# Antibody variants against a bacterial plasmid stabilization system protein

The target, a bacterial plasmid stabilization system protein: MSHMFALRFAKSAAKGLARMPQGTARRMLGELKTIAADPAAYRGDWKPLQGSPFWRLRVGDWRAICEVQRGELVLLVVKVAPRGDVYK

The starting Fv, with heavy (HC) and light (LC) chains each numbered sequentially: VH: QVQLQQSGPRLVRPSQTLSLTCAISGDSISSDYVVWSWIRQSPSRGLEWLGRTYVWGGGSNDYAVSVKSRITVNPDTSRNQFTLQLNSVTPEDTALYYCARFQVENPDKPIWGQGTLVTVSS VL: QSALTQPASVSGSPGQSITISCTGTSSDIGKYNSVSWYQQHPDKAPKVLLYEVSKRASGVSSRFSGSKSGNTASLTISGLQAEDQADYHCSSYNTNHERVFGGGTKLTVL

Predicted structure:
Amino acid sequence: MSHMFALRFAKSAAKGLARMPQGTARRMLGELKTIAADPAAYRGDWKPLQGSPFWRLRVGDWRAICEVQRGELVLLVVKVAPRGDVYK
Amino acid sequence: QVQLQQSGPRLVRPSQTLSLTCAISGDSISSDYVVWSWIRQSPSRGLEWLGRTYVWGGGSNDYAVSVKSRITVNPDTSRNQFTLQLNSVTPEDTALYYCARFQVENPDKPIWGQGTLVTVSS
Amino acid sequence: QSALTQPASVSGSPGQSITISCTGTSSDIGKYNSVSWYQQHPDKAPKVLLYEVSKRASGVSSRFSGSKSGNTASLTISGLQAEDQADYHCSSYNTNHERVFGGGTKLTVL
Repeated sequence: MSHMFALRFAKSAAKGLARMPQGTARRMLGELKTIAADPAAYRGDWKPLQGSPFWRLRVGDWRAICEVQRGELVLLVVKVAPRGDVYK
Repeated sequence: QVQLQQSGPRLVRPSQTLSLTCAISGDSISSDYVVWSWIRQSPSRGLEWLGRTYVWGGGSNDYAVSVKSRITVNPDTSRNQFTLQLNSVTPEDTALYYCARFQVENPDKPIWGQGTLVTVSS
Repeated sequence: QSALTQPASVSGSPGQSITISCTGTSSDIGKYNSVSWYQQHPDKAPKVLLYEVSKRASGVSSRFSGSKSGNTASLTISGLQAEDQADYHCSSYNTNHERVFGGGTKLTVL
């Protein structure tokens, strides 16, 4: 029933994670790994973005935009940015 | 155990390029979610972050604005090391240079090299 | 010119408490809760004491505590001991994605 997804970062998202304050980056990465272990069971601040294949994880003032690639079993992090910049 | 071993010259003339190497043992430069940094320390400015590199996620570098025009940090995956090059040095670049390993997952456990005191004088 | 301002020196007697301040701009320290504090003994690399403002690194005594209000962070050391004599550095991530540091504070235990 549950599926474990491989967590992957697009280049710009990896740069976003590396640029975050370390404590916030630790929390973001931890939540992303938890989502990847079973996206359907995750209960945190994780929701689909209407009108798109993307999902958003919120941690403090930071957002991660992700695509859940069910055929490939990949959770692809597309962007990591502060609130207000993540959709640019 | 992860260790960072620094090497490079201790005396550099003004206008030349300062080059330092940080060799990594007990970890891979390509480790996921690990960032490799150069930080220097001088009596007049204290600790000063110079830049960082990482290899995972397609890799990237970031440099402090104060040195961005003169600095390059290069990872070398075949030798499991990373380098600092600082061009056009002046006596203001005299400092104790550290390389450091920072982990996204363990922000309370950075690893620092032993430090290399570099003097810039003619 | 360090991005964060610390007092150059502070002193205290064994058993006393002292506080070291660290002040910067909203961009350098106020916006994020990313303040770290490092202890540095002579001829040694800095060692992290606190991260994320108030969290103690593994193995660090509860005598060390941290806080931040607005653009000023504080390190408090209670029950001063002789081995606390060292340099103390604050650090933060700024809105330009740089790690910035204070100028350092020399703590003398009298």

All structures and changes in binding described here were predicted, not measured.

## LC CDR3 and HC CDR1

In the first trial, LC Tyr93→Gln was predicted to make binding about the same. Tyrosine had rested against target Met20, Pro21 and Gln22; glutamine kept Pro21 and hydrogen-bonded to the target Arg19 backbone, perhaps offsetting the lost packing. The starting design remained the template, the best design so far.

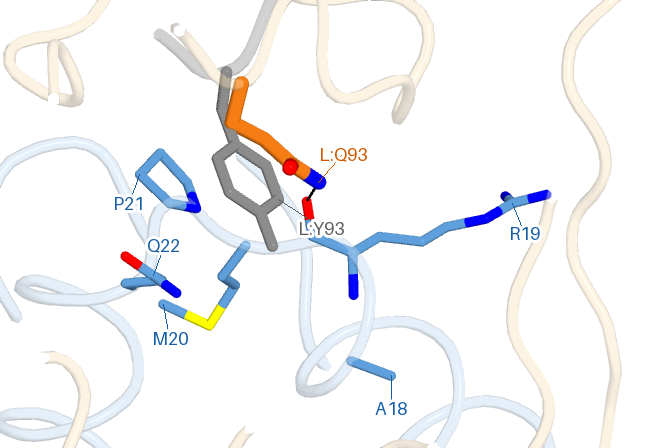
LC Tyr93→Gln near target Arg19 to Gln22, with the old side chain gray, the new orange and target residues blue. Throughout, dashed lines are the polar contacts of just the one model drawn; only those that persist from model to model count as bonds in the text.

HC Tyr33→Ile likely made the antibody a far looser binder than the template. The ring had spanned target Phe9, Leu17, Leu29 and Lys33, a largely hydrophobic patch that isoleucine may have been too short to cover. The variant could not be placed reliably.

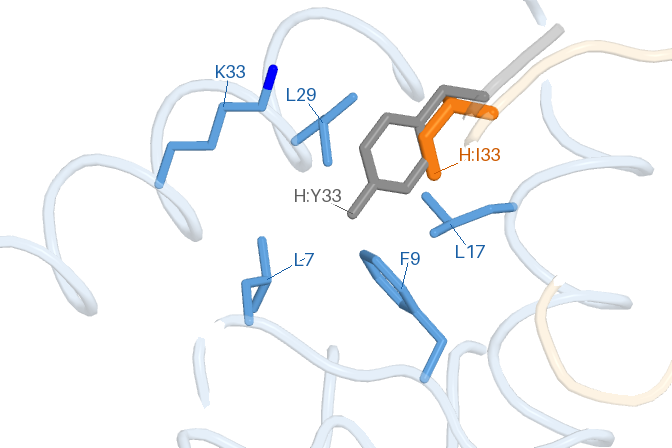
HC Tyr33→Ile near target Phe9, Leu17, Leu29 and Lys33.

## The surface from target Pro21 to Leu29

The modelled grip of the HC Val104→Trp + LC Glu52→Asp variant loosened greatly. Valine had touched target Ala25 and Leu29, while glutamate had met target Gly23 and formed a salt bridge with Arg27. No dependable binding geometry emerged, and this trial could not separate the two edits.

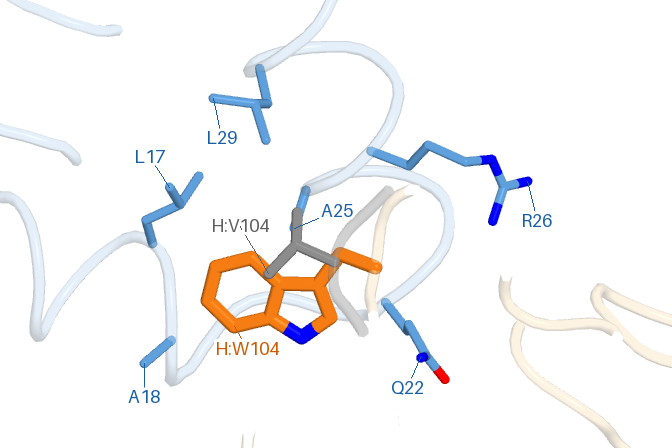
HC Val104→Trp near target Leu17, Ala25 and Leu29.

With HC Phe102→Asn + LC Ser34→Asp, predicted binding went up. Both residues at HC 102 only grazed target Gln22. Where serine had hardly reached target Pro21, aspartate packed against Pro21 and Gln22 and hydrogen-bonded to the latter's backbone. These contacts may have helped, although neither edit was tested alone. Both entered the template.

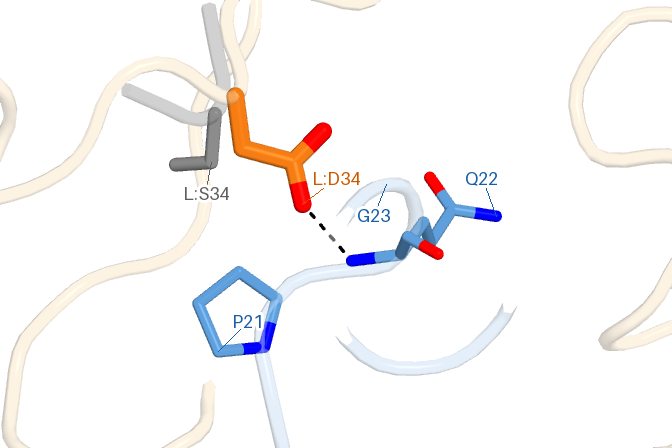
LC Ser34→Asp beside target Pro21, Gln22 and Gly23.

## The HC loops and the hydrophobic patch

Adding HC Gly58→Ile was expected to make binding much weaker. This CDR2 glycine had only brushed target Lys11, and the variant gave no trustworthy complex. The loop may have needed a backbone shape that a branched residue could not easily adopt.

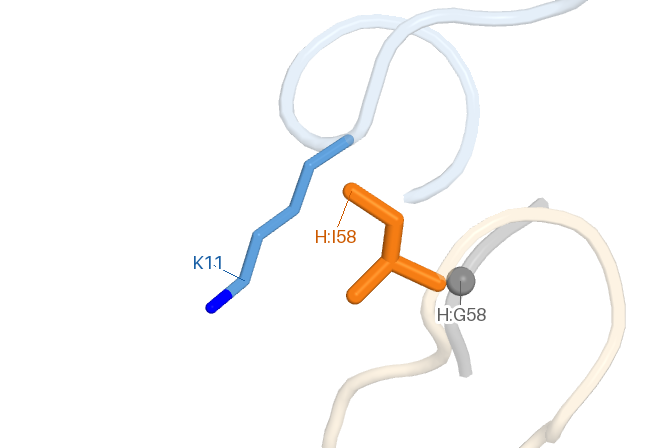
HC Gly58→Ile near target Lys11.

HC Tyr33→Phe + HC Trp56→Ser likely produced a much looser binder. Tyrosine had covered target Phe9, Leu29 and Lys33, and tryptophan target Ala14 and Leu17. The edits removed a hydroxyl and a large ring together, so neither could be blamed alone, and the variant's placement was uncertain.

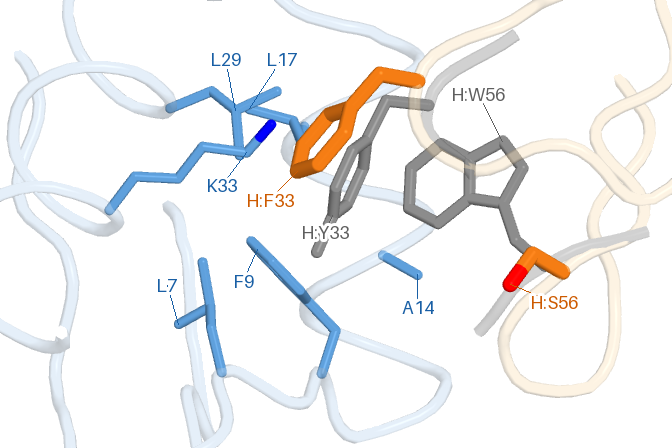
HC Tyr33→Phe + HC Trp56→Ser, overlaid on the earlier design's pose, near target Phe9, Ala14, Leu17 and Leu29.

The computed grip of the HC Val104→Ile variant tightened. Isoleucine kept valine's contacts with target Ala25 and Leu29 and also reached Leu17. Its extra carbon probably filled hydrophobic space beside CDR3. Although HC Asp62 lost its salt bridge to target Lys15, the variant became the template.

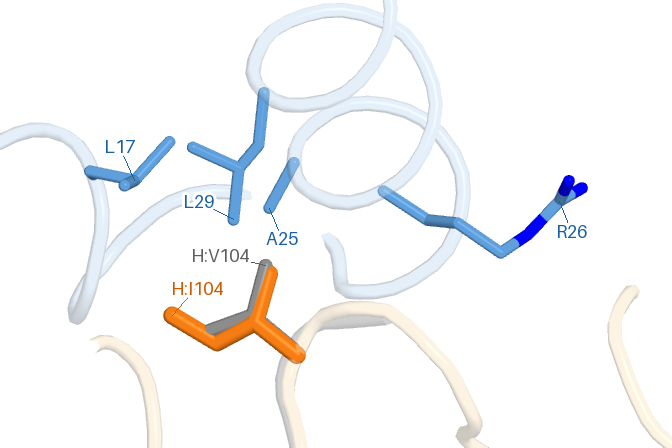
HC Val104→Ile among target Leu17, Ala25 and Leu29.

## HC CDR2 and LC CDR1

With HC Arg52→Leu, predicted binding went down. Arginine had sat near the like charge of target Arg19, whereas leucine made no lasting target contact. Hydrogen bonds from LC Asp34 and LC His97 to the target backbone at Gly23 and Arg19 also disappeared, suggesting that arginine supported the surrounding interface despite the apparent repulsion.

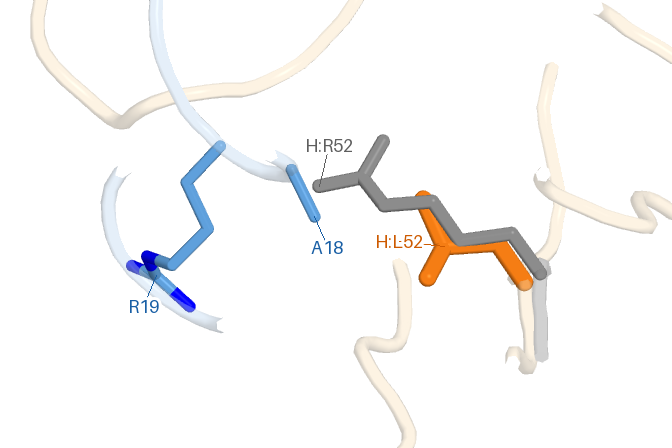
HC Arg52→Leu near target Ala18 and Arg19.

Adding LC Asp34→Phe was predicted to make binding far weaker. Aspartate had by now bonded to the backbone of both target Gln22 and Gly23. Phenylalanine lay against target Pro21 and Thr24 but could form neither bond, and its bulk may explain why LC Tyr32 lost contact with target Pro21.

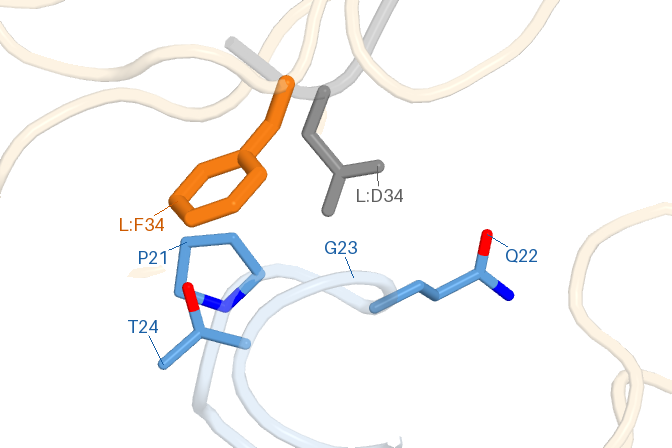
LC Asp34→Phe beside target Pro21 to Thr24.

HC Gly57→Gln likely made the antibody a looser binder. Glycine had skimmed target Phe9, Lys11 and Ala14, and glutamine added only a glancing contact with Arg8. Elsewhere, HC Tyr33 gained target Leu17 while LC Asp34 lost its bond to target Gly23. The local contacts offered no clear explanation.

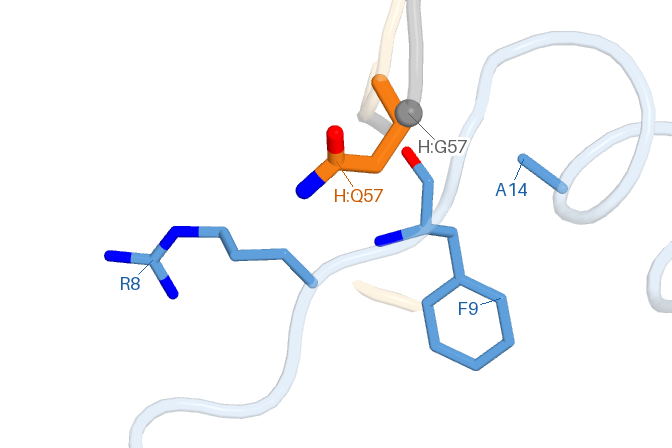
HC Gly57→Gln near target Arg8, Phe9 and Ala14.

The modelled grip of the HC Gly59→Ala + LC Tyr32→Phe variant loosened. As before, HC 59 scarcely met target Lys11, and the LC 32 ring rested on target Pro21. LC Asp34 lost its bond to target Gly23 and LC Glu52 its salt bridge to target Arg27, but neither loss could be assigned to one edit.

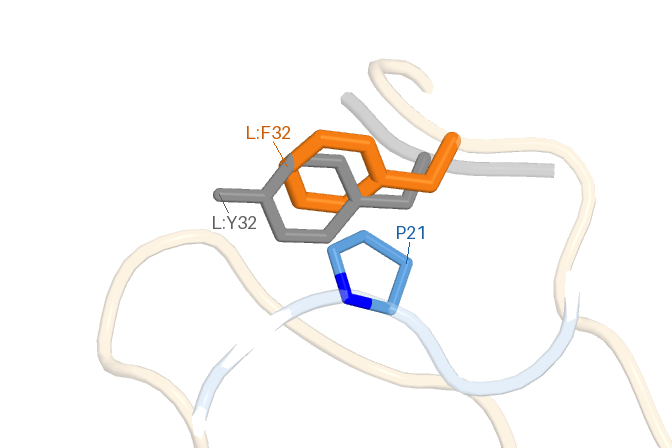
LC Tyr32→Phe beside target Pro21.

## HC CDR3

With HC Ile104→Trp, computed binding went down. Tryptophan retained target Leu17 and Ala25 and added Ala18 and Gln22, but gave up Leu29. LC Asp34 also lost contacts with target Gln22 and Gly23. The large ring apparently fitted less well despite touching new residues.

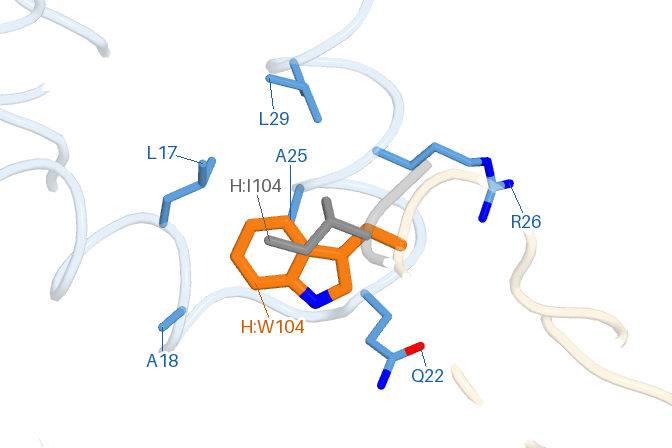
HC Ile104→Trp among target Leu17, Ala18, Gln22, Ala25 and Leu29.

Adding HC Ile104→Asn was expected to make binding much weaker. Asparagine kept target Ala25 but lost Leu17 and Leu29. A polar amide probably suited these leucines poorly, making hydrophobic character as well as size a likely requirement here.

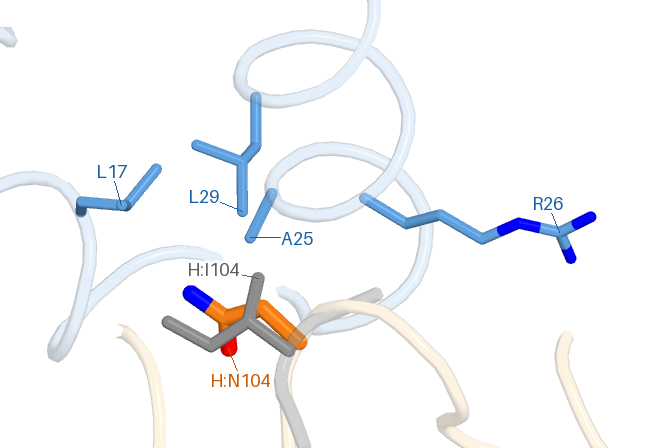
HC Ile104→Asn near target Leu17, Ala25 and Leu29.

HC Glu105→Trp likely gave a far looser binder than the template. Glutamate had lain against target Leu29 and Lys33 and paired with the lysine's charge; tryptophan merely brushed target Arg26 and Leu29. Losing that packing and salt bridge, along with the bridge from LC Glu52 to target Arg27, plausibly explained the drop.

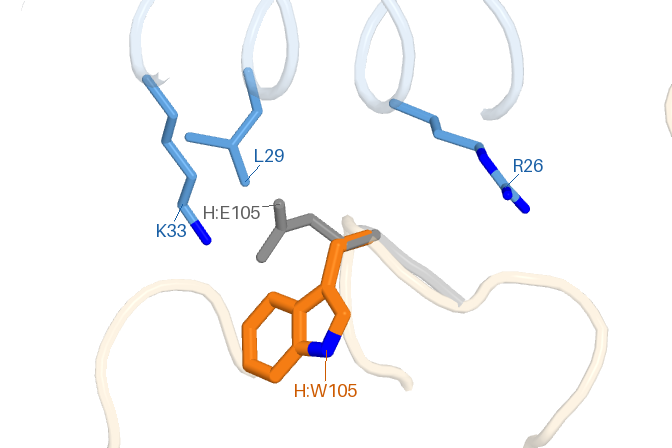
HC Glu105→Trp near target Arg26, Leu29 and Lys33.

## HC CDR2 and LC CDR3

The predicted grip of the HC Gly57→Tyr variant neither tightened nor loosened appreciably. Unlike glycine, tyrosine packed against target Arg8 and Phe9 and hydrogen-bonded to the Leu7 backbone. Losses elsewhere may have cancelled the gains: HC Glu105 stopped packing against target Lys33, and LC Glu52 lost its bridge to target Arg27. The template kept glycine.

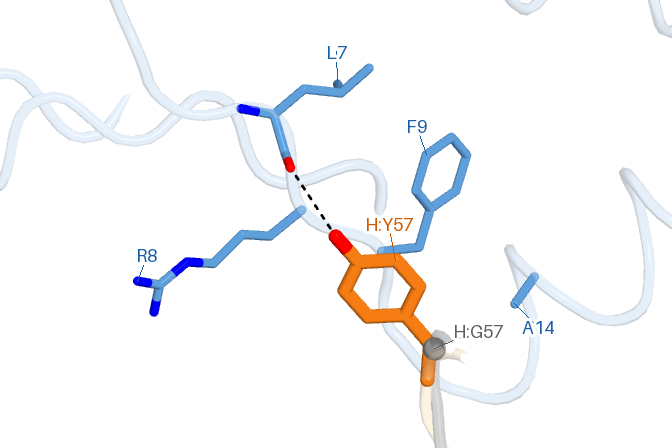
HC Gly57→Tyr beside target Leu7, Arg8 and Phe9.

With LC Tyr93→Met, predicted binding went up. In this template tyrosine had packed against only target Pro21, whereas methionine also reached Met20. Its flexible, nonpolar chain may have fitted this target loop well enough to outweigh small losses, including hydrogen bonds from LC Asp34 and LC His97 to the target backbone. The edit was kept.

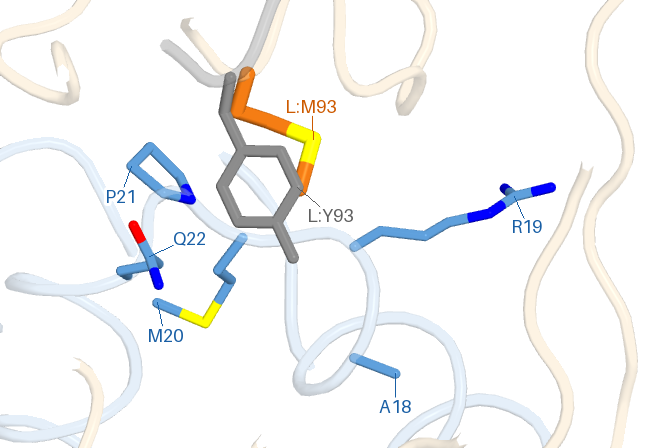
LC Tyr93→Met beside target Met20 and Pro21.

## The whole interface

The best design combined HC Phe102→Asn + HC Val104→Ile + LC Ser34→Asp + LC Tyr93→Met. Its complex was modelled with confidence, and it was predicted to bind far better than the starting Fv.

Final sequence: VH: QVQLQQSGPRLVRPSQTLSLTCAISGDSISSDYVVWSWIRQSPSRGLEWLGRTYVWGGGSNDYAVSVKSRITVNPDTSRNQFTLQLNSVTPEDTALYYCARNQIENPDKPIWGQGTLVTVSS VL: QSALTQPASVSGSPGQSITISCTGTSSDIGKYNDVSWYQQHPDKAPKVLLYEVSKRASGVSSRFSGSKSGNTASLTISGLQAEDQADYHCSSMNTNHERVFGGGTKLTVL

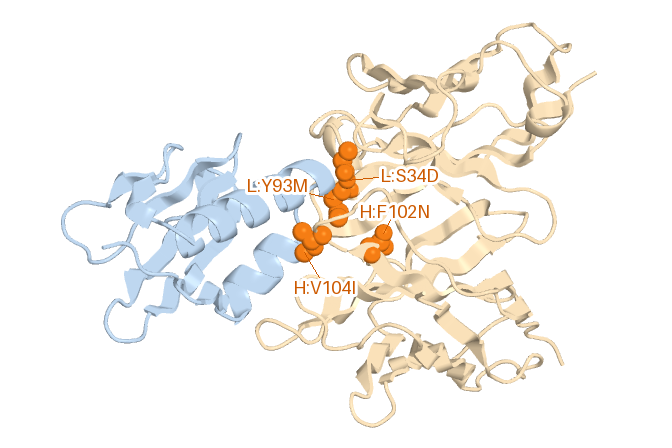
The final complex, with the target pale blue, the binder pale orange and side chains that differ from the start as orange spheres.

The predictions favored nonpolar cover for target Phe9, Leu17, Ala25 and Leu29, supplied by HC Tyr33, HC Trp56 and a medium-sized aliphatic residue at HC 104, where isoleucine did best. Along target Met20 to Gly23, they favored flexible, hydrophobic LC Met93 and a small hydrogen-bond acceptor, LC Asp34, introduced alongside HC Asn102. Acidic residues met the target's positive charges: HC Glu105 paired with Lys33, HC Asp62 with Lys15 and Arg19, and LC Glu52, in the final model, with Arg26.

The predictions disfavored isoleucine at HC 33 or 58, leucine at HC 52, glutamine at HC 57, asparagine or tryptophan at HC 104, and bulky rings in place of HC Glu105 or LC Asp34. They also argued for caution at HC Trp56, HC Gly59, LC Tyr32 and LC Glu52, although these were edited only in pairs.